Nanobody swaps against a Pseudobutyrivibrio HNH endonuclease

The target is an HNH endonuclease from Pseudobutyrivibrio: MSKSIMHQKDGTCYLCMMLKGDYDDHKITEEHHAVFGIANRNLAEHYGLKVYLCPEHHRTGKEAVHRNYKITKYLQEKAQVVFESKYPNESFREIFGKNFKLEDKPPEKKEIPKEPGFRFLEEE

The starting nanobody, numbered sequentially along its chain: QVQLQESGGGLVQPGGSLRLSCAASGTLLIDNAFGWYRQAPGKERELVASINFGGRTKYAESVEGRFTISRDNVKNTLYLQMNSLKPEDTAMYYCRDFPFSSWGQGTQVTVSS

A model of the two together, with the target as the first chain:
């Protein structure tokens, strides 16, 4: 079981801190893998992309990660940011198959010939 | 890892202003929670300002209206603008990266006649 690179397991709830400014460190918490998708759970565990959440923010509250897509999106974006800082020689997009950062706009637009009308250009 | 370095402290007269800086590396300031704490001699550290998800800010009652937390994504630097300083603001000021409980080394602010 890997150590988290996003959040120390110290009795704090990640979302209590981020959303409420509640920095109490005596909470009962559950582990949450921050990258969406069953296929990505093992990868998130391997790379330590996990946080610790109180039951309200994990499951039952209005801002719980399992009940609020904005919160899910925030944690996935944060997971990518932390991953790229910690593992600069690896590609988050290649490993997890998605890009959650807003700044990763269309990387380029090397004007590929329009797909149907330029097949003859591929003979090269 | 996350590394934090505070600067900008100094000696200032009551009513004066200072701007503290916290240079961060190993993390991006956007979409993260950061805070400024202070510790006066013989007292526990107290949270004076925080900035959280989406850029929302919170302030201790004792500094509200006088202190402003902000960030500069280009320089990856957190700021605390301190106006109308009072002697009771004298303390060592620290920035902190939530959720790692990472701290800088601190910068001293002394408000004295």

Every structure and outcome here is a computed prediction, and none comes from a measurement.

1. Q: What does G54F do in the nanobody's CDR2? A: It is predicted to be tolerated, with about the same result as the starting design. The swap puts an aromatic ring where there was no side chain. Neither version has a dependable placement on the target, so contacts cannot explain the result. The starting design remains the current lead.

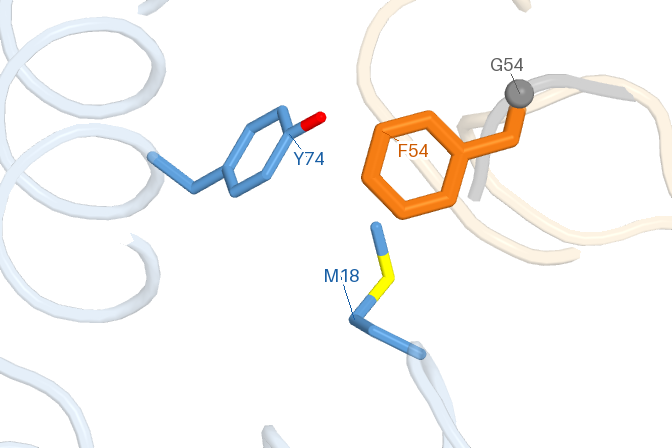
G54F is shown with target M18 and Y74, the old binder laid onto the new pose, with the old side chain gray, the new one orange and target residues blue. Each close-up shows one of several predicted models, with close polar atoms joined by dashes; only those that persist from model to model count as bonds in the text.

2. Q: How does adding a positive charge to CDR1 with G26K fare? A: Predicted affinity is essentially unchanged. The binding pose is uncertain with glycine or lysine, so no target partner can be assigned to the new charge. The swap is not kept.

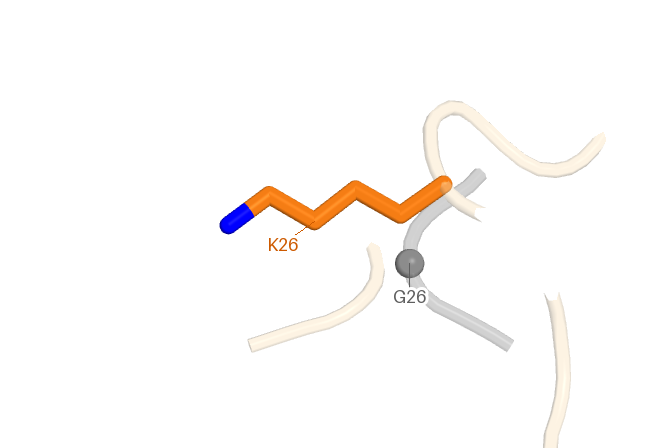
G26K is shown with the old binder overlaid on the new pose and no target residue near enough to draw.

3. Q: What happens with F98E in CDR3? A: This mutant is predicted to be damaging and is set aside. Glutamate replaces a hydrophobic ring with a charged group that is costly to bury. The loss of a packing surface is a plausible cause, but neither design is placed reliably enough to show it.

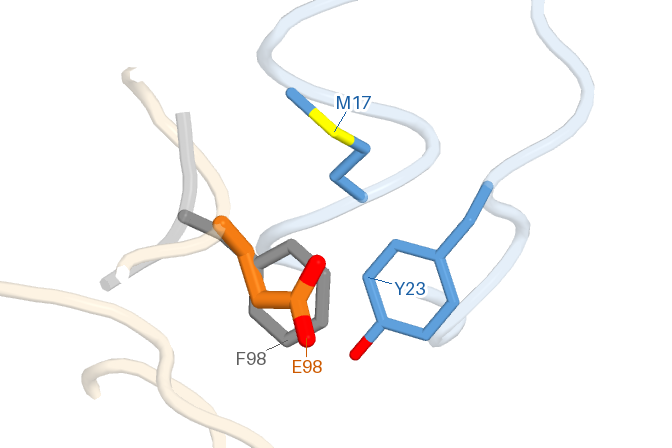
F98E is shown with target M17 and Y23.

4. Q: What comes of removing a negative charge from CDR1 with D31N? A: The swap is predicted to be tolerated. Whereas the starting pose is unresolved, the mutant shows a hydrogen bond from the backbone of binder N31 to target K78. Such a bond does not require an asparagine side chain, and it comes with no clear gain. The current lead keeps D31.

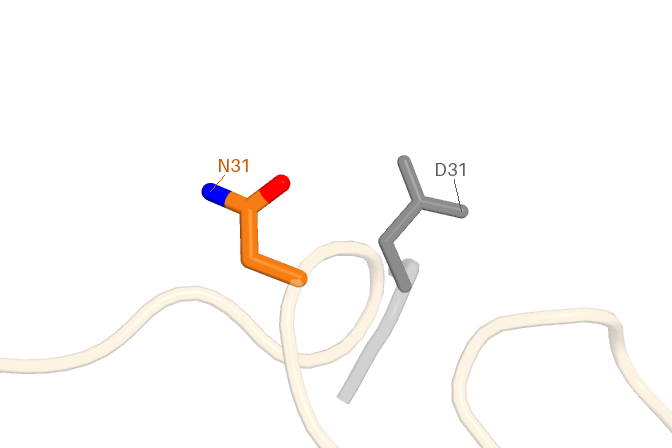
D31N is shown with the old binder superimposed on the new pose and no target residue within drawing range.

5. Q: How does the design respond to P99Y in CDR3? A: Predicted affinity is lower, so proline stays. Tyrosine adds bulk and releases the restraint that proline places on the backbone, and either change could disturb the loop. With no trustworthy pose before or after, this remains an inference.

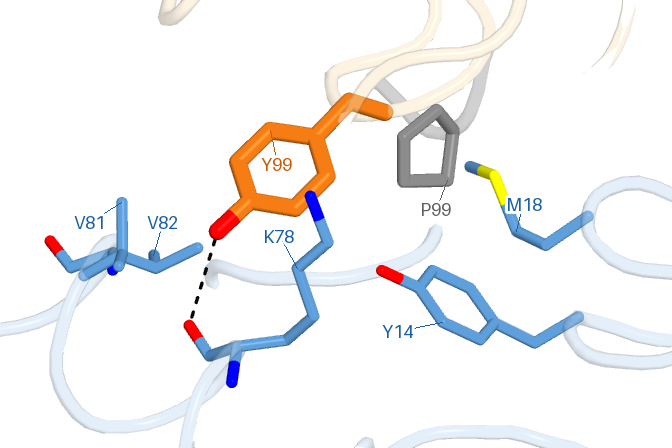
P99Y is shown with target Y14, M18, K78, V81 and V82, the old binder overlaid on the new pose.

6. Q: What is the effect of A33I in CDR1? A: It is predicted to be damaging, and alanine is retained. The larger, branched isoleucine may be hard to fit where only a methyl group sat, although both poses are too uncertain to identify a clash.

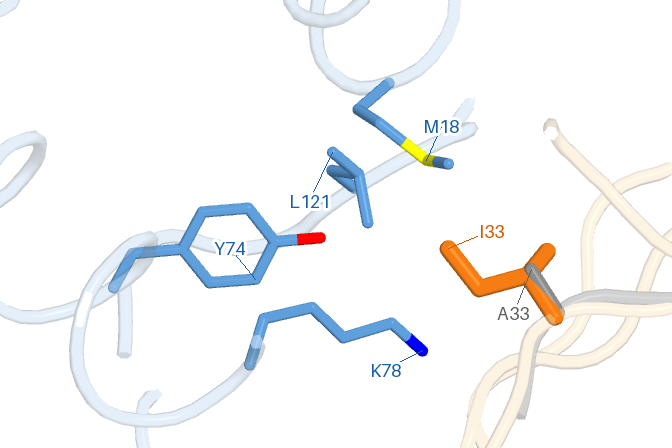
A33I is shown with target M18, Y74, K78 and L121, the old binder overlaid on the new pose.

7. Q: What does S50P do at the start of CDR2? A: Predicted affinity stays about level. Binder P50 rests against target Y23, a pairing that suits the rings of proline and tyrosine. The starting design offers no reliable contacts for comparison, so this packing is not necessarily new. The current lead keeps serine.

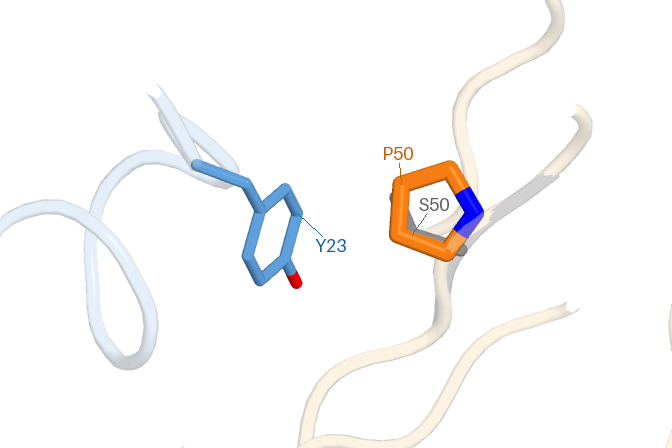
S50P is shown beside target Y23, with the old binder superimposed on the new pose.

8. Q: How does G26R in CDR1 compare with the current lead? A: Its predicted affinity is lower, and it is dropped. Lysine is tolerated here, so neither positive charge nor the loss of glycine seems a sufficient explanation. Both poses are unsettled, which leaves the difference unexplained.

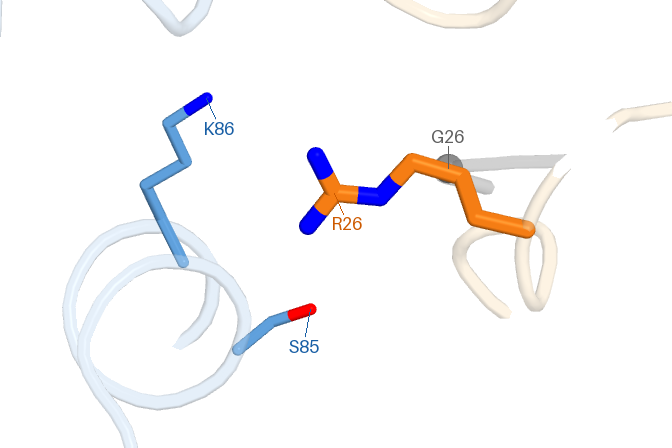
G26R is shown with target S85 and K86, the old binder overlaid on the new pose.

9. Q: What follows from N52Q in CDR2? A: The mutant is predicted to be tolerated but is not carried forward. Glutamine keeps the amide and extends its reach by one carbon. That similarity may account for the even result, though neither version yields dependable contacts.

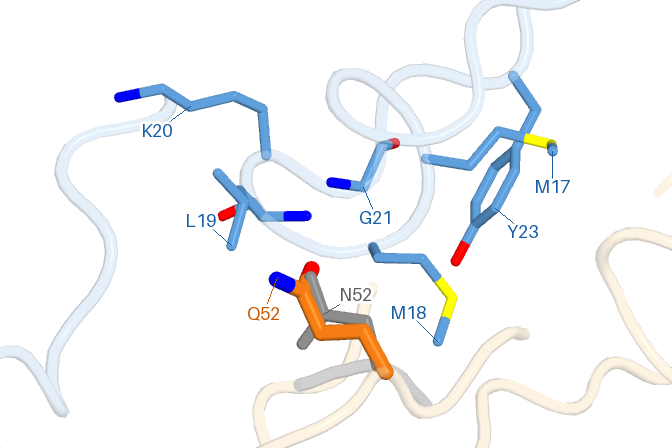
N52Q is shown with target M17 through G21 and Y23, the old binder overlaid on the new pose.

10. Q: How does S50N fare in CDR2? A: It is predicted to be damaging, leaving the starting design as the current lead. Asparagine is polar like serine but longer, and it may fit less easily than serine or the compact proline ring. Neither design has a pose firm enough to check this.

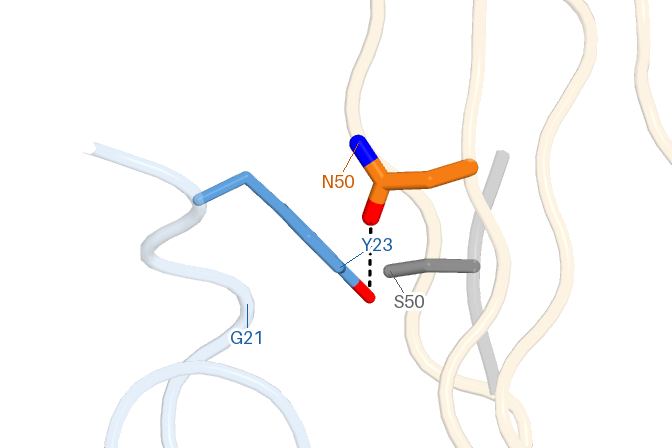
S50N is shown with target G21 and Y23.

11. Q: What does R56I do in CDR2? A: This swap is predicted to be advantageous. The previously uncertain nanobody now takes a defined position, with binder I56 just grazing target L19. A hydrophobic side chain may suit that leucine better than a long, charged arginine, but so faint a contact hardly explains the whole gain. The R56I mutant becomes the current lead.

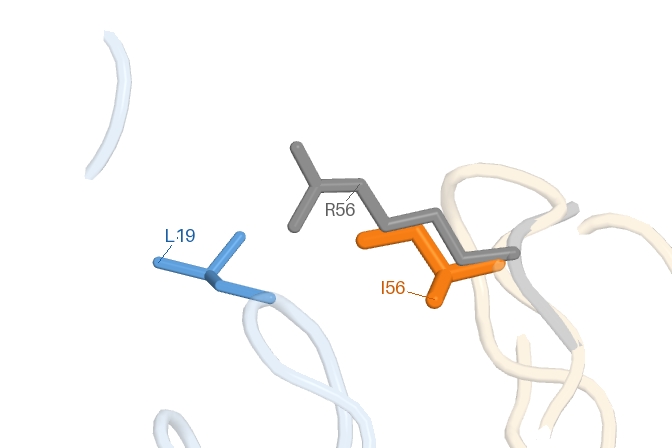
R56I is shown beside target L19, with the old binder superimposed on the new pose.

12. Q: What happens when S50V is added to R56I? A: Predicted affinity is far lower. In the current lead, binder S50 lies against target Y23, whereas the valine mutant can no longer be placed reliably. Since proline is tolerated and asparagine is damaging in the starting design, this spot may have little room for a projecting, branched side chain, whether polar or not. Serine stays.

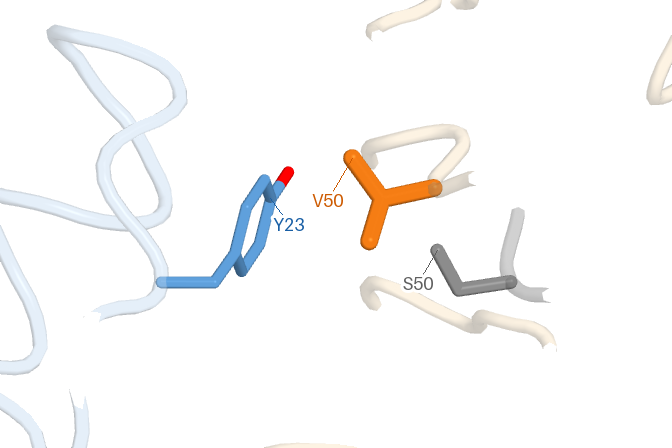
S50V is shown beside target Y23.

13. Q: How does F100L in CDR3 affect the design? A: It is predicted to be strongly advantageous. Binder F100 lies along target I5, M6 and H7, while L100 keeps to M6 and H7. Elsewhere, binder I56 gains packing against target K20 and binder P99 against target M17, although binder S101 loses its hydrogen bond to target D10. The smaller, still hydrophobic leucine may let CDR2 and CDR3 settle more closely onto the target helix carrying M17 and K20. R56I/F100L is now the current lead.

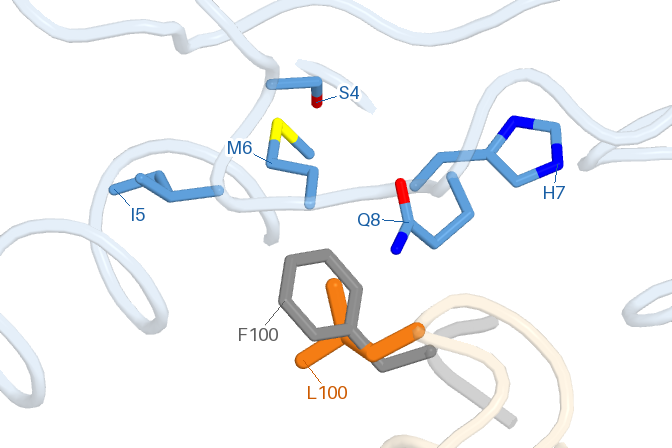
F100L is shown with target S4, I5, M6, H7 and Q8.

14. Q: What does L100Y do at that same position? A: Predicted affinity is lower. Packing shifts from target M6 and H7 to I5 and M6, and binder N32 gains a hydrogen bond to target K78, so an added bond need not mean a better design. Both phenylalanine and tyrosine fare worse than leucine, suggesting that an aromatic ring fits this target loop less well. L100 is retained.

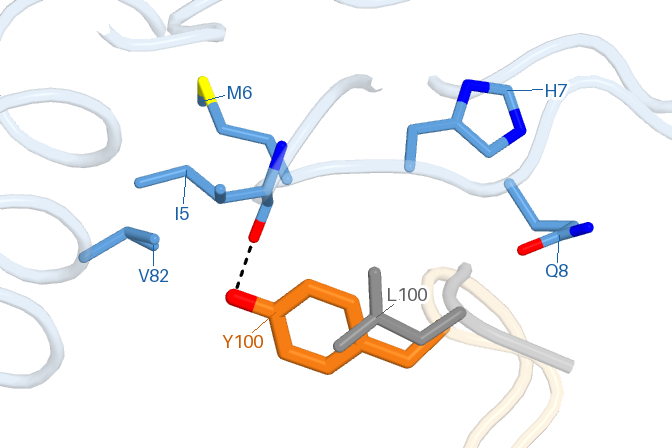
L100Y is shown with target I5, M6, H7, Q8 and V82.

15. Q: What is the result of F53S in CDR2? A: Predicted affinity is higher. Binder F53 presses against target M18 and Y74, while S53 keeps the M18 contact and forms a hydrogen bond to Y74. Binder P99 meanwhile loses its packing with target H7 and M18. Tyrosine offers a polar hydroxyl as well as a ring, and a small polar partner seems to suit it here, though the new bond cannot be separated from the reduced bulk. F53S/R56I/F100L becomes the current lead.

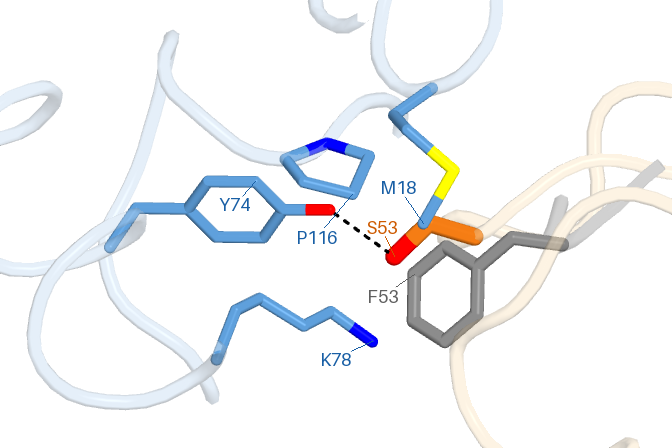
F53S is shown with target M18, Y74, K78 and P116.

16. Q: How does I30R in CDR1 fare? A: It is predicted to be tolerated, with no clear gain or loss. Both isoleucine and arginine only brush target K78. The position probably lies at the rim of the interface, where a positive side chain can avoid the like-charged lysine. The current lead keeps I30.

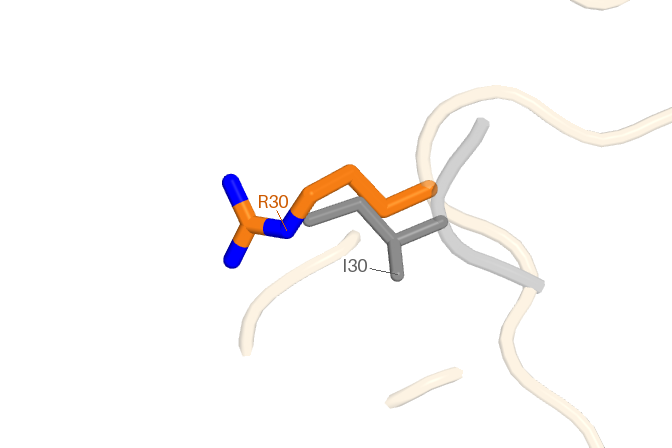
I30R is shown with no target residue close enough to draw.

The best design overall is F53S/R56I/F100L, with a confidently modelled interface and far higher predicted affinity than the start: QVQLQESGGGLVQPGGSLRLSCAASGTLLIDNAFGWYRQAPGKERELVASINSGGITKYAESVEGRFTISRDNVKNTLYLQMNSLKPEDTAMYYCRDFPLSSWGQGTQVTVSS

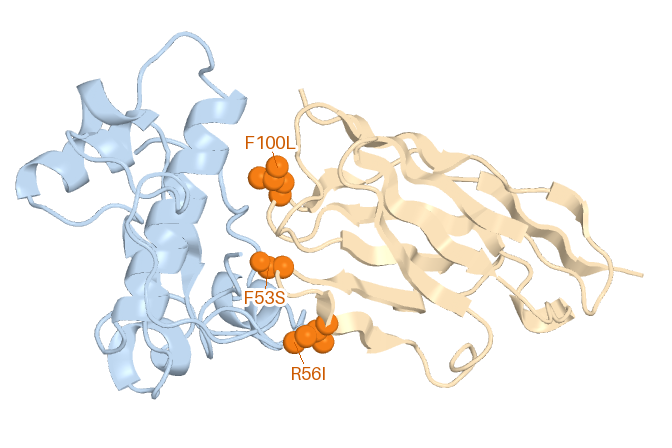
The whole final complex is shown with the target pale blue, the binder pale orange and the side chains that differ from the start as orange spheres.

The predictions favor a binder that meets this target mainly through CDR2 and CDR3. In CDR2, a compact S50 sits against target Y23, and a small, polar S53 touches target M18 and hydrogen bonds to Y74. Binder N52 also lies against target M18 and hydrogen bonds to the backbone of M17 and M18, while binder K58 bonds to the backbone of target K20 and G21. Isoleucine is favored over arginine at binder position 56, although it is not among the main final contacts. CDR1 adds a hydrogen bond from the backbone of D31 to target K78.

In CDR3, the positive R96 forms a salt bridge with target D10, and the aromatic F98 rests on target M17 and Y23. Binder P99 meets target Y14 and makes a backbone-to-backbone hydrogen bond with target Q8. The aliphatic L100 of the binder contacts target M6, and its neighbor S101 contacts target Q8. Binder K58, R96 and S101 are never swapped, so their roles rest on the modelled structure alone.

The predictions argue against giving the binder aromatic rings at 53, 99 or 100, glutamate at 98, isoleucine at 33, arginine at 26, or asparagine and especially valine at 50. They favor compact side chains at 50 and 53, hydrogen-bonding groups facing the target's backbone, and a hydrophobic run of phenylalanine, proline and leucine in CDR3.